The site on this GatB/YqeY domain-containing protein posed a problem of mixed chemistry. Its helices presented leucine, alanine and phenylalanine side chains among many glutamates, arginines and lysine, so a binder had to cover scattered nonpolar patches while accommodating charges of both signs. All structures and changes in binding described here were predicted by computation, and none was observed experimentally.

Target sequence: MSLRERLNQDLKDAMRAKDQARMTVIRGIKAAILEAETKSQRTTLDEDAIIGVIAKEVKERKETLPEFERGGRLDLVEKLQTEIHILEEYLPTPLTPEEVQALIAEAIRETGASGPRDMGRVMGWLSPKIRGRADGRAVSELVKAQLQGA

Starting binder sequence: SVFAYALRFFLRFLRAFRRRFFKPGEGKEFKKVEKRLKAETRIIGVEFKPASSSSGGPSQRKVLKFEVKRAFRRVFWRFREKRERRRERRRRK

This is the structural model for those sequences.
């Protein structure tokens, strides 16, 4: 079953169960997919691109969560945490720190990277392989540290 | 102020939303969506008023932008579901 088909079926199931949180999340995913498909050339996203959309939704919520905490809105914090958990059900298994380090080492070897100027090349190689499985910002910080060698 | 900042996000998202998802000649459909989005944005401005002195700072703007974006997606999806149901009824009749 494709991810699109799974999202469609899960929305129907959430509607029957009157699960408002799941309905909101799934509708948000479908809207984000459509936004991405219409933004450039109205292309249909493949499964990898859909995973990227969902991963971005998780990242955005995780980055916003501290702002809700700082504002004292614990009800909204709980709501966001629920949304993150639902979104993560659609993502592949996260990479372990060891797997991330191995991929970074491989990326540096495969791109011939030797310094910070090669950062874009290394991250270009890494991006499709870590999509939905690791935080791109955290990975980029690790790559930068290794490329600086200081 | 918080309402001024929410209104600015509303106008930016609304302009992009119309351009992206509506054809010329869909003015009636757009007006229905615009009315709903305006109502949602007003509620967001009230609901997310800061309780502390961090009002109008970068963190408050981030929260408002996030919530306005979520409201646009919620309203858009419901609008699209209603259009799809109408198309199905016409095909069956």
């Amino acid at each position: 079953m494709s991810l699109r088909e799974r999202l469609n079926q899960d929305l129907k199931d959430a509607m029957r169960a009157k699960d408002q949180a799941r309905m909101t999340v799934i509708r948000g995913i479908k809207a984000a997919i459509l936004e991405a498909e219409t933004k450039s050339q109205r292309t249909t996203l493949d499964e990898d691109a859909i995973i990227g959309v969902i991963a971005k939704e998780v990242k955005e919520r995780k980055e916003t969560l501290p702002e809700f905490e700082r504002g004292g809105r614990l009800d909204l914090v709980e709501k966001l945490q629920t949304e993150i958990h639902i979104l993560e059900e659609y993502l592949p298994t996260p990479l372990t720190p060891e797997e991330v380090q191995a991929l970074i080492a491989e990326a540096i070897r495969e791109t011939g990277a030797s310094g910070p100027r090669d950062m874009g090349r290394v991250m270009g190689w890494l991006s499709p392989k870590i999509r939905g499985r690791a935080d791109g910002r955290a990975v980029s910080e690790l790559v930068k540290a290794q490329l600086q060698g200081a | 102020s918080v309402f001024a900042y929410a209104l600015r996000f509303f106008l930016r998202f609304l302009r992009a939303f119309r351009r992206r998802f509506f054809k010329p000649g869909e003015g009636k459909e757009f007006k229905k969506v615009e009315k709903r989005l305006k109502a949602e944005t007003r509620i967001i401005g009230v609901e997310f008023k800061p309780a502390s002195s961090s009002s109008g700072g970068p963190s408050q703007r981030k929260v408002l932008k996030f919530e306005v974006k979520r409201a646009f997606r919620r309203v858009f999806w419901r609008f699209r579901e209603k259009r799809e149901r109408r198309r199905e009824r016409r095909r069956r009749k």

The starting binder had three helices and met the target mostly through the third, with further contacts from Phe21 in the first and Glu47 and Phe48 in the second. Each step altered the running best and was compared with it.

Step 1, Phe48Leu in the binder's second helix, was predicted to weaken binding. The phenylalanine had rested against target Phe68 and Leu76. The variant could not be placed reliably on the target, so the leucine's contacts were unknown, although a smaller, nonaromatic side chain might cover this patch less well. Phe48 was kept.

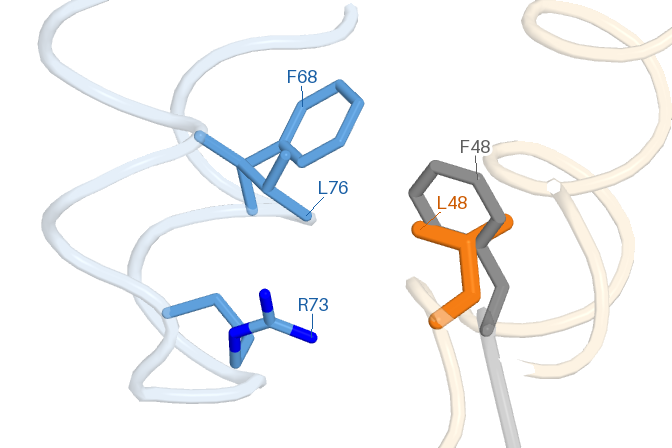
Phe48Leu is shown with target Phe68, Arg73 and Leu76, with the old side chain in gray, the new one in orange and target residues in blue. The close-ups each come from a single predicted structure, whose polar contacts are dashed; only those that persist from model to model count as bonds in the text.

In step 2, Ser59Arg in the third helix ranked higher. The serine had touched target Glu67 and formed a hydrogen bond with it. The arginine lost that bond but lay along both Glu67 and Arg70 of the target. Its longer reach and its charge near the glutamate plausibly outweighed repulsion from the target arginine. Elsewhere, binder Phe21 left target Thr38, and binder Arg78 was no longer close to the like charge of target Arg27. This variant became the running best.

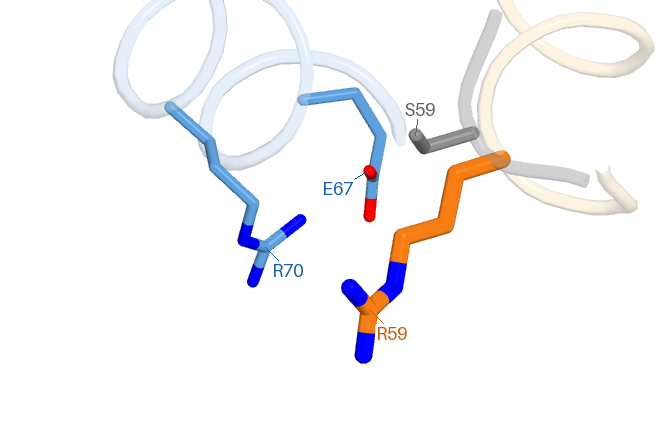
Ser59Arg is shown with target Glu67 and Arg70.

Step 3 combined Glu47Leu, Phe66Trp, Arg70Asn and Glu81Tyr, and ranked far lower. Binder Glu47, Arg70 and Glu81 had formed salt bridges with target Arg73, Glu83 and Arg27, respectively, which neutral side chains could not preserve. Binder Phe66 had nestled among target Glu60, Arg61, Thr64, Phe68 and Leu80, where tryptophan may have been too bulky. No dependable binding geometry emerged, and no single replacement could be blamed. All were discarded.

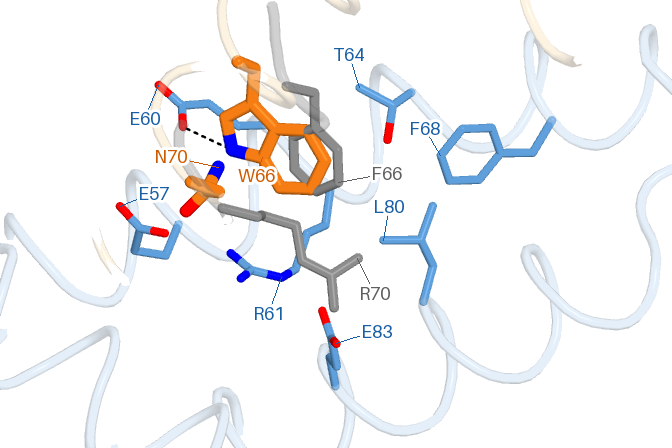
Phe66Trp and Arg70Asn are shown with target Glu57, Glu60, Arg61, Thr64, Phe68, Leu80 and Glu83.

Step 4 repeated Phe48Leu, now alongside Arg59, and was again predicted to weaken binding. The leucine held no lasting contact with the target, whereas phenylalanine had reached target Phe68 and Leu76. Binder Arg59 also stopped lying against target Arg70, and binder Arg78 returned to the vicinity of target Arg27. Leucine appeared too small to bridge the gap, and Phe48 stayed.

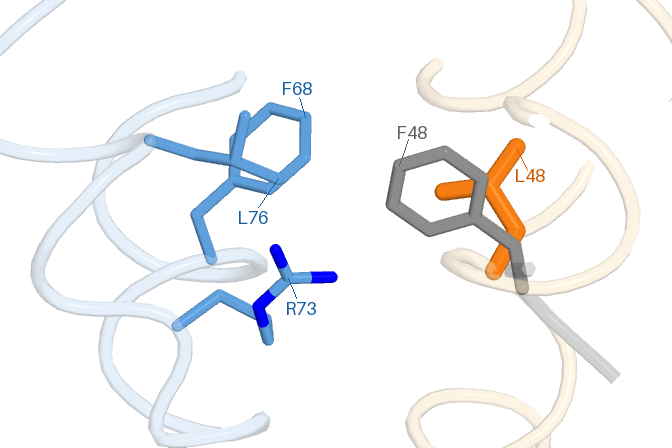
Phe48Leu is shown with target Phe68, Arg73 and Leu76.

Step 5 paired Arg59Ser with Lys69Arg, both in the third helix, and was predicted to destabilize the complex. The restored serine touched target Glu67 and hydrogen-bonded to target Arg70, while binder position 69 kept its salt bridge to target Glu60. Step 2 suggested that losing the long side chain at 59 was responsible, but Lys69Arg was not tested alone. Neither replacement was adopted.

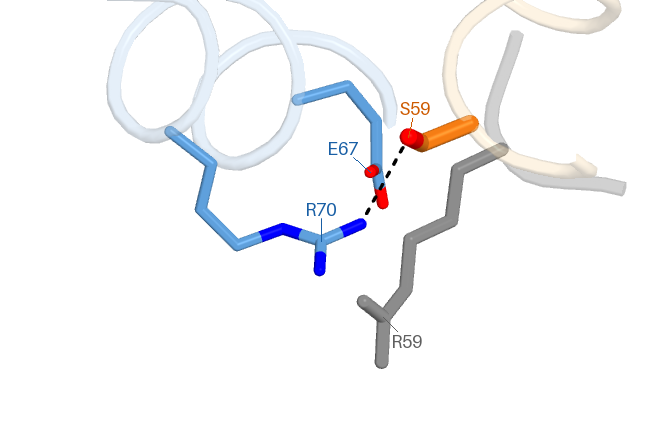
Arg59Ser is shown with target Glu67 and Arg70.

In step 6, Phe10Met in the first helix was predicted to strengthen binding. Neither side chain had a stable contact with the target. Nearby, binder Phe13 and Phe17 gained contacts with target Glu35, while binder Lys62 lost a hydrogen bond to the backbone of target Glu63. The flexible methionine may have let the first helix settle differently, an indirect effect at most. Met10 joined the running best.

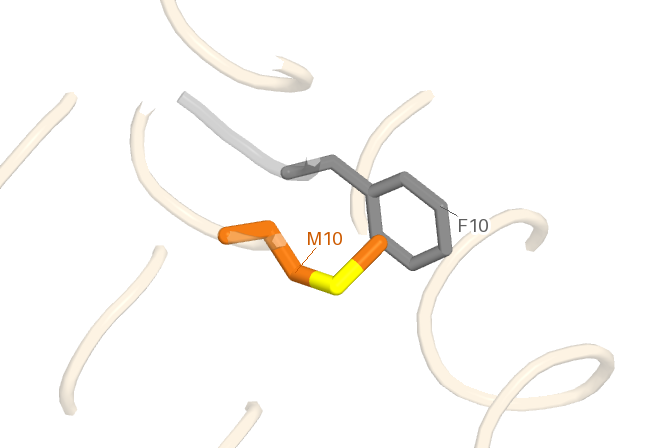
Phe10Met is shown, with no target residue close enough to be drawn.

Val63Ala, in the third helix, ranked lower in step 7. Alanine still touched target Glu67 and Phe68, as valine had, but offered less nonpolar surface. Binder Glu47 lost its salt bridge to target Arg73, and binder Phe48 and Arg59 lost contact with target Leu76 and Glu67, respectively. A new salt bridge from binder Lys62 to target Glu63 evidently did not compensate. The valine, which seemed to support the fit of this region, was retained.

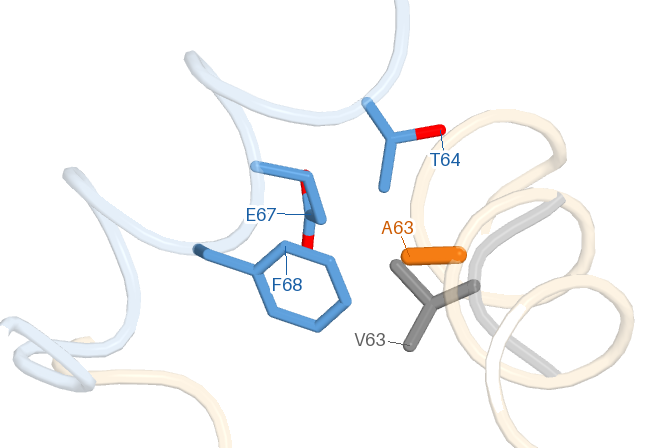
Val63Ala is shown with target Thr64, Glu67 and Phe68.

Step 8 introduced Phe21Asp with Phe48Leu and was predicted to weaken binding. Binder Phe21 had leaned on target Leu34, a poor partner for a short, charged side chain, and the aspartate made no persistent contact. Leu48 only grazed target Arg73 and Leu76. The contact of binder Phe13 with target Glu35 and the salt bridge of binder Glu47 also disappeared. Because Phe48Leu had already ranked lower alone, the aspartate's share was uncertain. Both phenylalanines remained.

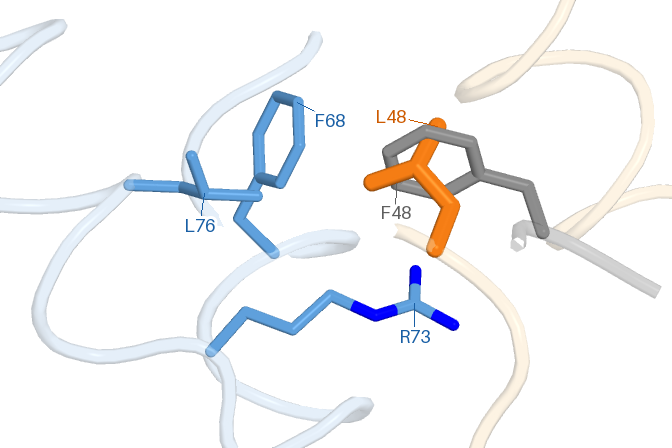
Phe48Leu is shown with target Phe68, Arg73 and Leu76.

Step 9 brought together Phe13Trp, Phe17Ile, Glu67Asn and Glu81Ser, and was predicted to destabilize the complex greatly. Binder Phe13 had touched target Glu35, and Phe17 both Leu34 and Glu35. Binder Glu67 had only brushed target Phe68, while Glu81 had paired with target Arg27. Reshaping the aromatic pair and removing that salt bridge could each have mattered, but the variant had no trustworthy placement from which to judge. It was set aside.

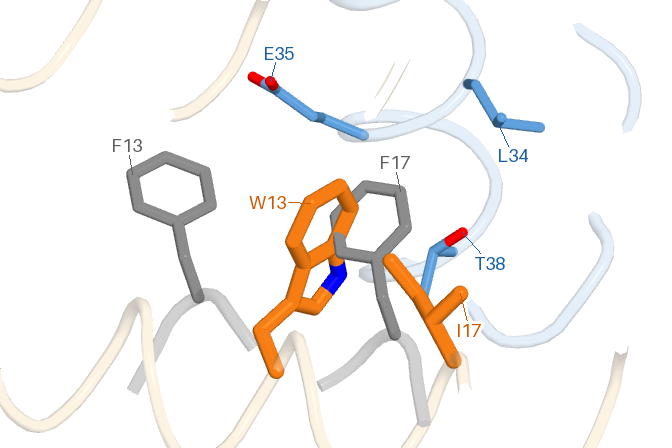
Phe13Trp and Phe17Ile are shown with target Leu34, Glu35 and Thr38, with the variant laid onto the earlier design's pose.

In step 10, Trp77Gln in the third helix left the ranking essentially unchanged. Glutamine lay against target Arg27 and Lys30 just as tryptophan had, suggesting that these long, charged side chains did not require an aromatic partner. Among other shifts, binder Lys62 regained its hydrogen bond to the target backbone and binder Arg73 reached target Gly28. The running best kept Trp77.

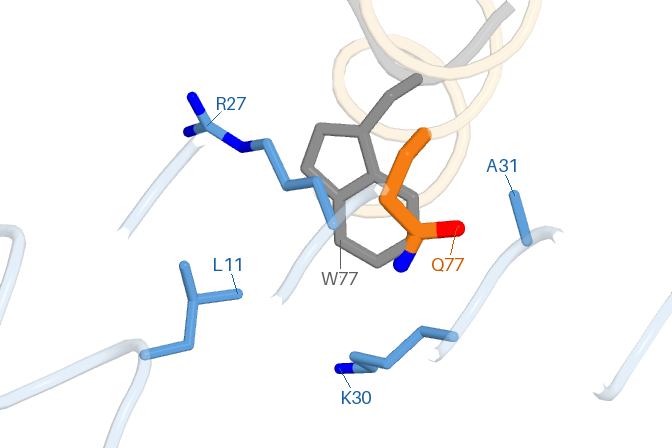
Trp77Gln is shown with target Leu11, Arg27, Lys30 and Ala31.

Step 11, comprising Phe17Gln, Lys62Tyr, Arg73Asn and Trp77Asp, ranked far lower. Binder Arg73 had stretched across target Ala31 and Ala32 and formed salt bridges with target Glu35 and Glu57, a role for which asparagine lacked both length and charge. Binder Phe17 had covered target Leu34 and Glu35, Trp77 had met target Arg27 and Lys30, and Lys62 had made only marginal contact. Losing the arginine was a plausible cause, but the binding geometry was too uncertain to separate the effects. None of these replacements was kept.

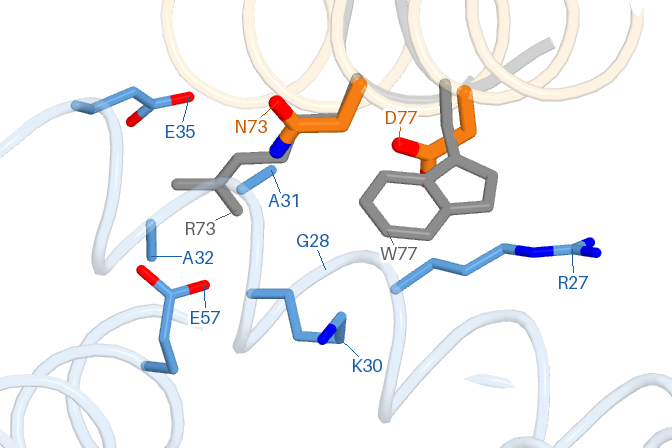
Arg73Asn and Trp77Asp are shown with target Arg27, Gly28, Lys30, Ala31, Ala32, Glu35 and Glu57, with the variant laid onto the earlier design's pose.

Step 12 combined Thr41Val, Glu67Arg, Arg74Val and Trp77Gln, and was predicted to stabilize the complex. Binder Val74 reached target Thr24, where the arginine had made no stable contact. Binder Arg67 lay against target Phe68 and Leu76, a more extensive contact than the glutamate's, despite the nearby positive charge of target Arg73. Gln77 preserved the contacts with target Arg27 and Lys30, and position 41, in the second helix, stayed off the interface. Binder Glu47 exchanged its salt bridge with target Arg73 for a backbone hydrogen bond. The added contacts at 67 and 74 offered a likely explanation, though neither replacement was isolated. All four were carried forward.

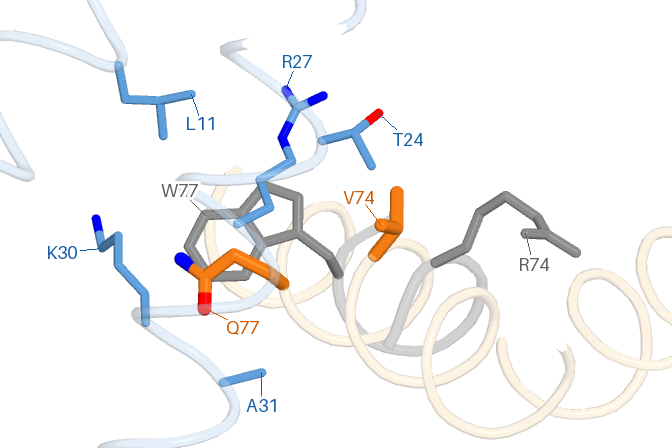
Trp77Gln and Arg74Val are shown with target Leu11, Thr24, Arg27, Lys30 and Ala31.

Val74Lys, in step 13, was predicted to weaken binding greatly. The lysine gave up the valine's snug contact with target Thr24 and only skimmed that residue and target Arg27. A long, positive side chain probably suited neither the small threonine surface nor the neighboring arginine, consistent with the earlier failure of binder Arg74 to engage. Binder Glu47 recovered its salt bridge, while binder Phe21 lost contact with target Thr38. Val74 stayed.

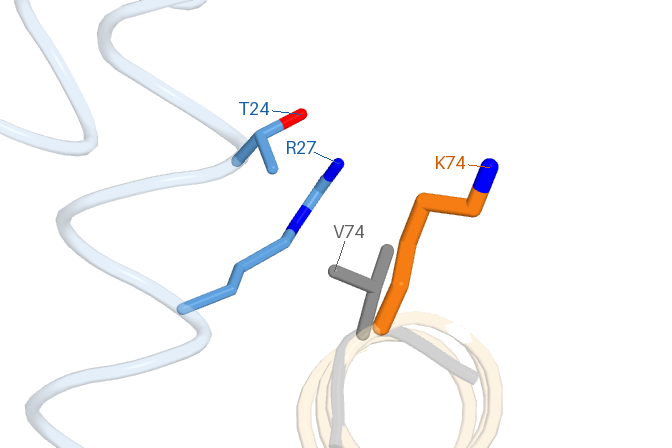
Val74Lys is shown with target Thr24 and Arg27.

Step 14 introduced Arg12Tyr in the first helix and Gly56Pro in a loop, and ranked higher. Neither position held a steady contact with the target before or after, and binder Arg20, Glu47 and Lys62 lost hydrogen bonds to it, so the contacts did not explain the gain. Proline may have stiffened the loop, or tyrosine may have improved the binder's own packing. Both entered the running best.

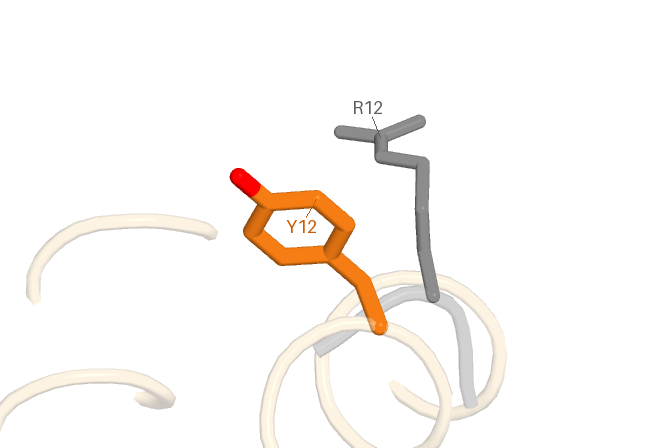
Arg12Tyr is shown, with no target residue close enough to be drawn.

In step 15, Ala16Glu in the first helix made no appreciable difference to predicted binding. Neither residue engaged the target, so the added charge apparently had little to act on. Ala16 was retained.

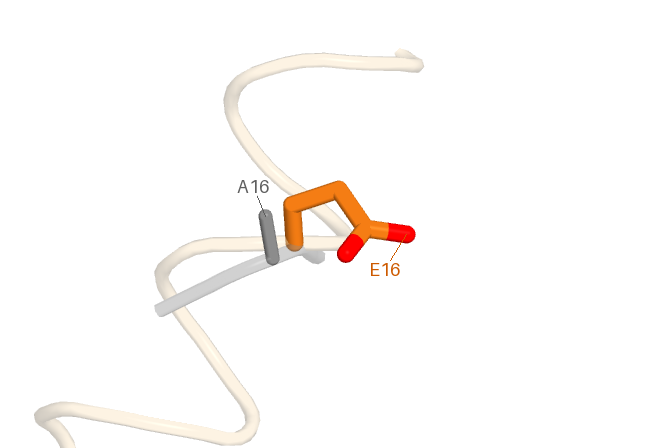
Ala16Glu is shown, with no target residue close enough to be drawn.

Step 16, Val74Ala, was predicted to destabilize the complex. The contact with target Thr24 disappeared, presumably because a single methyl group could not reach it. Together with the lysine result, this pointed to a preference for a compact, branched, nonpolar side chain. Val74 was kept.

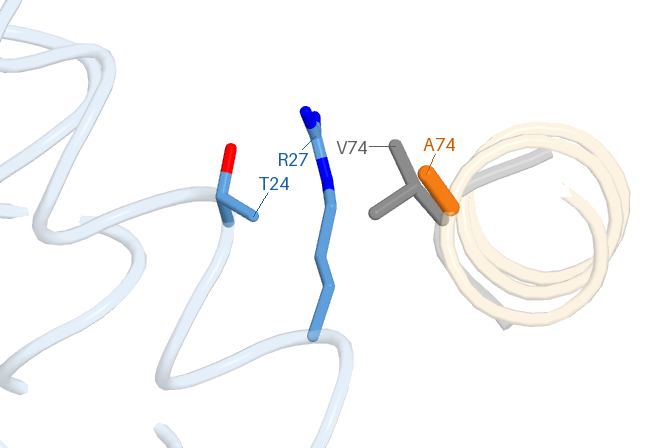
Val74Ala is shown with target Thr24 and Arg27.

The best design overall came from step 14 and carried Phe10Met, Arg12Tyr, Thr41Val, Gly56Pro, Ser59Arg, Glu67Arg, Arg74Val and Trp77Gln. It ranked far higher than the starting binder, and its interface was predicted with confidence.

Final binder sequence: SVFAYALRFMLYFLRAFRRRFFKPGEGKEFKKVEKRLKAEVRIIGVEFKPASSSSPGPRQRKVLKFRVKRAFRVVFQRFREKRERRRERRRRK

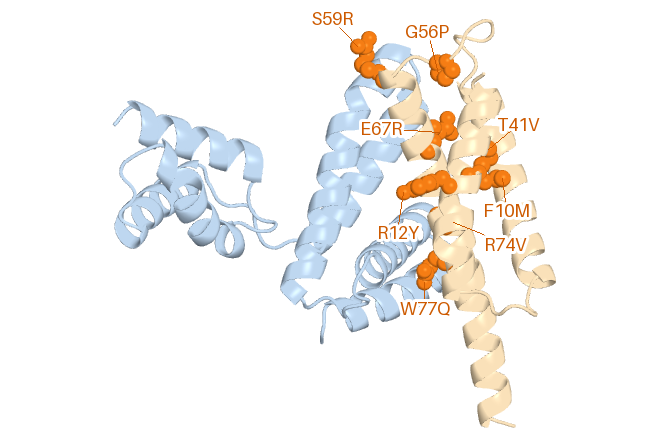
The whole final complex is shown with the target in pale blue, the binder in pale orange and the side chains that differ from the start as orange spheres.

The predictions favored an interface carried by the binder's third helix, with nonpolar side chains large enough to reach their partners: valine at 74 against target Thr24, and valine at 63 against target Thr64, Glu67 and Phe68. Arginine was preferred to serine at 59 and formed a salt bridge with target Glu67 in the final model, while position 77 accepted glutamine or tryptophan. Phenylalanine outranked leucine at 48, although it was not among the final contacts.

The final model also placed binder Phe66 and Arg67 against target Phe68, and binder Phe21, Phe76 and Arg80 against target Leu34. Binder Lys69, Arg70 and Glu81 paired with target Glu60, Glu83 and Arg27, respectively, and binder Arg73 with target Glu35 and Glu57. None of these positions was varied alone, so their individual importance remained an inference. The predictions disfavored shrinking the side chains at 48, 63 or 74, placing lysine at 74 beside target Arg27, and making combined replacements that removed salt bridges while altering aromatic contacts.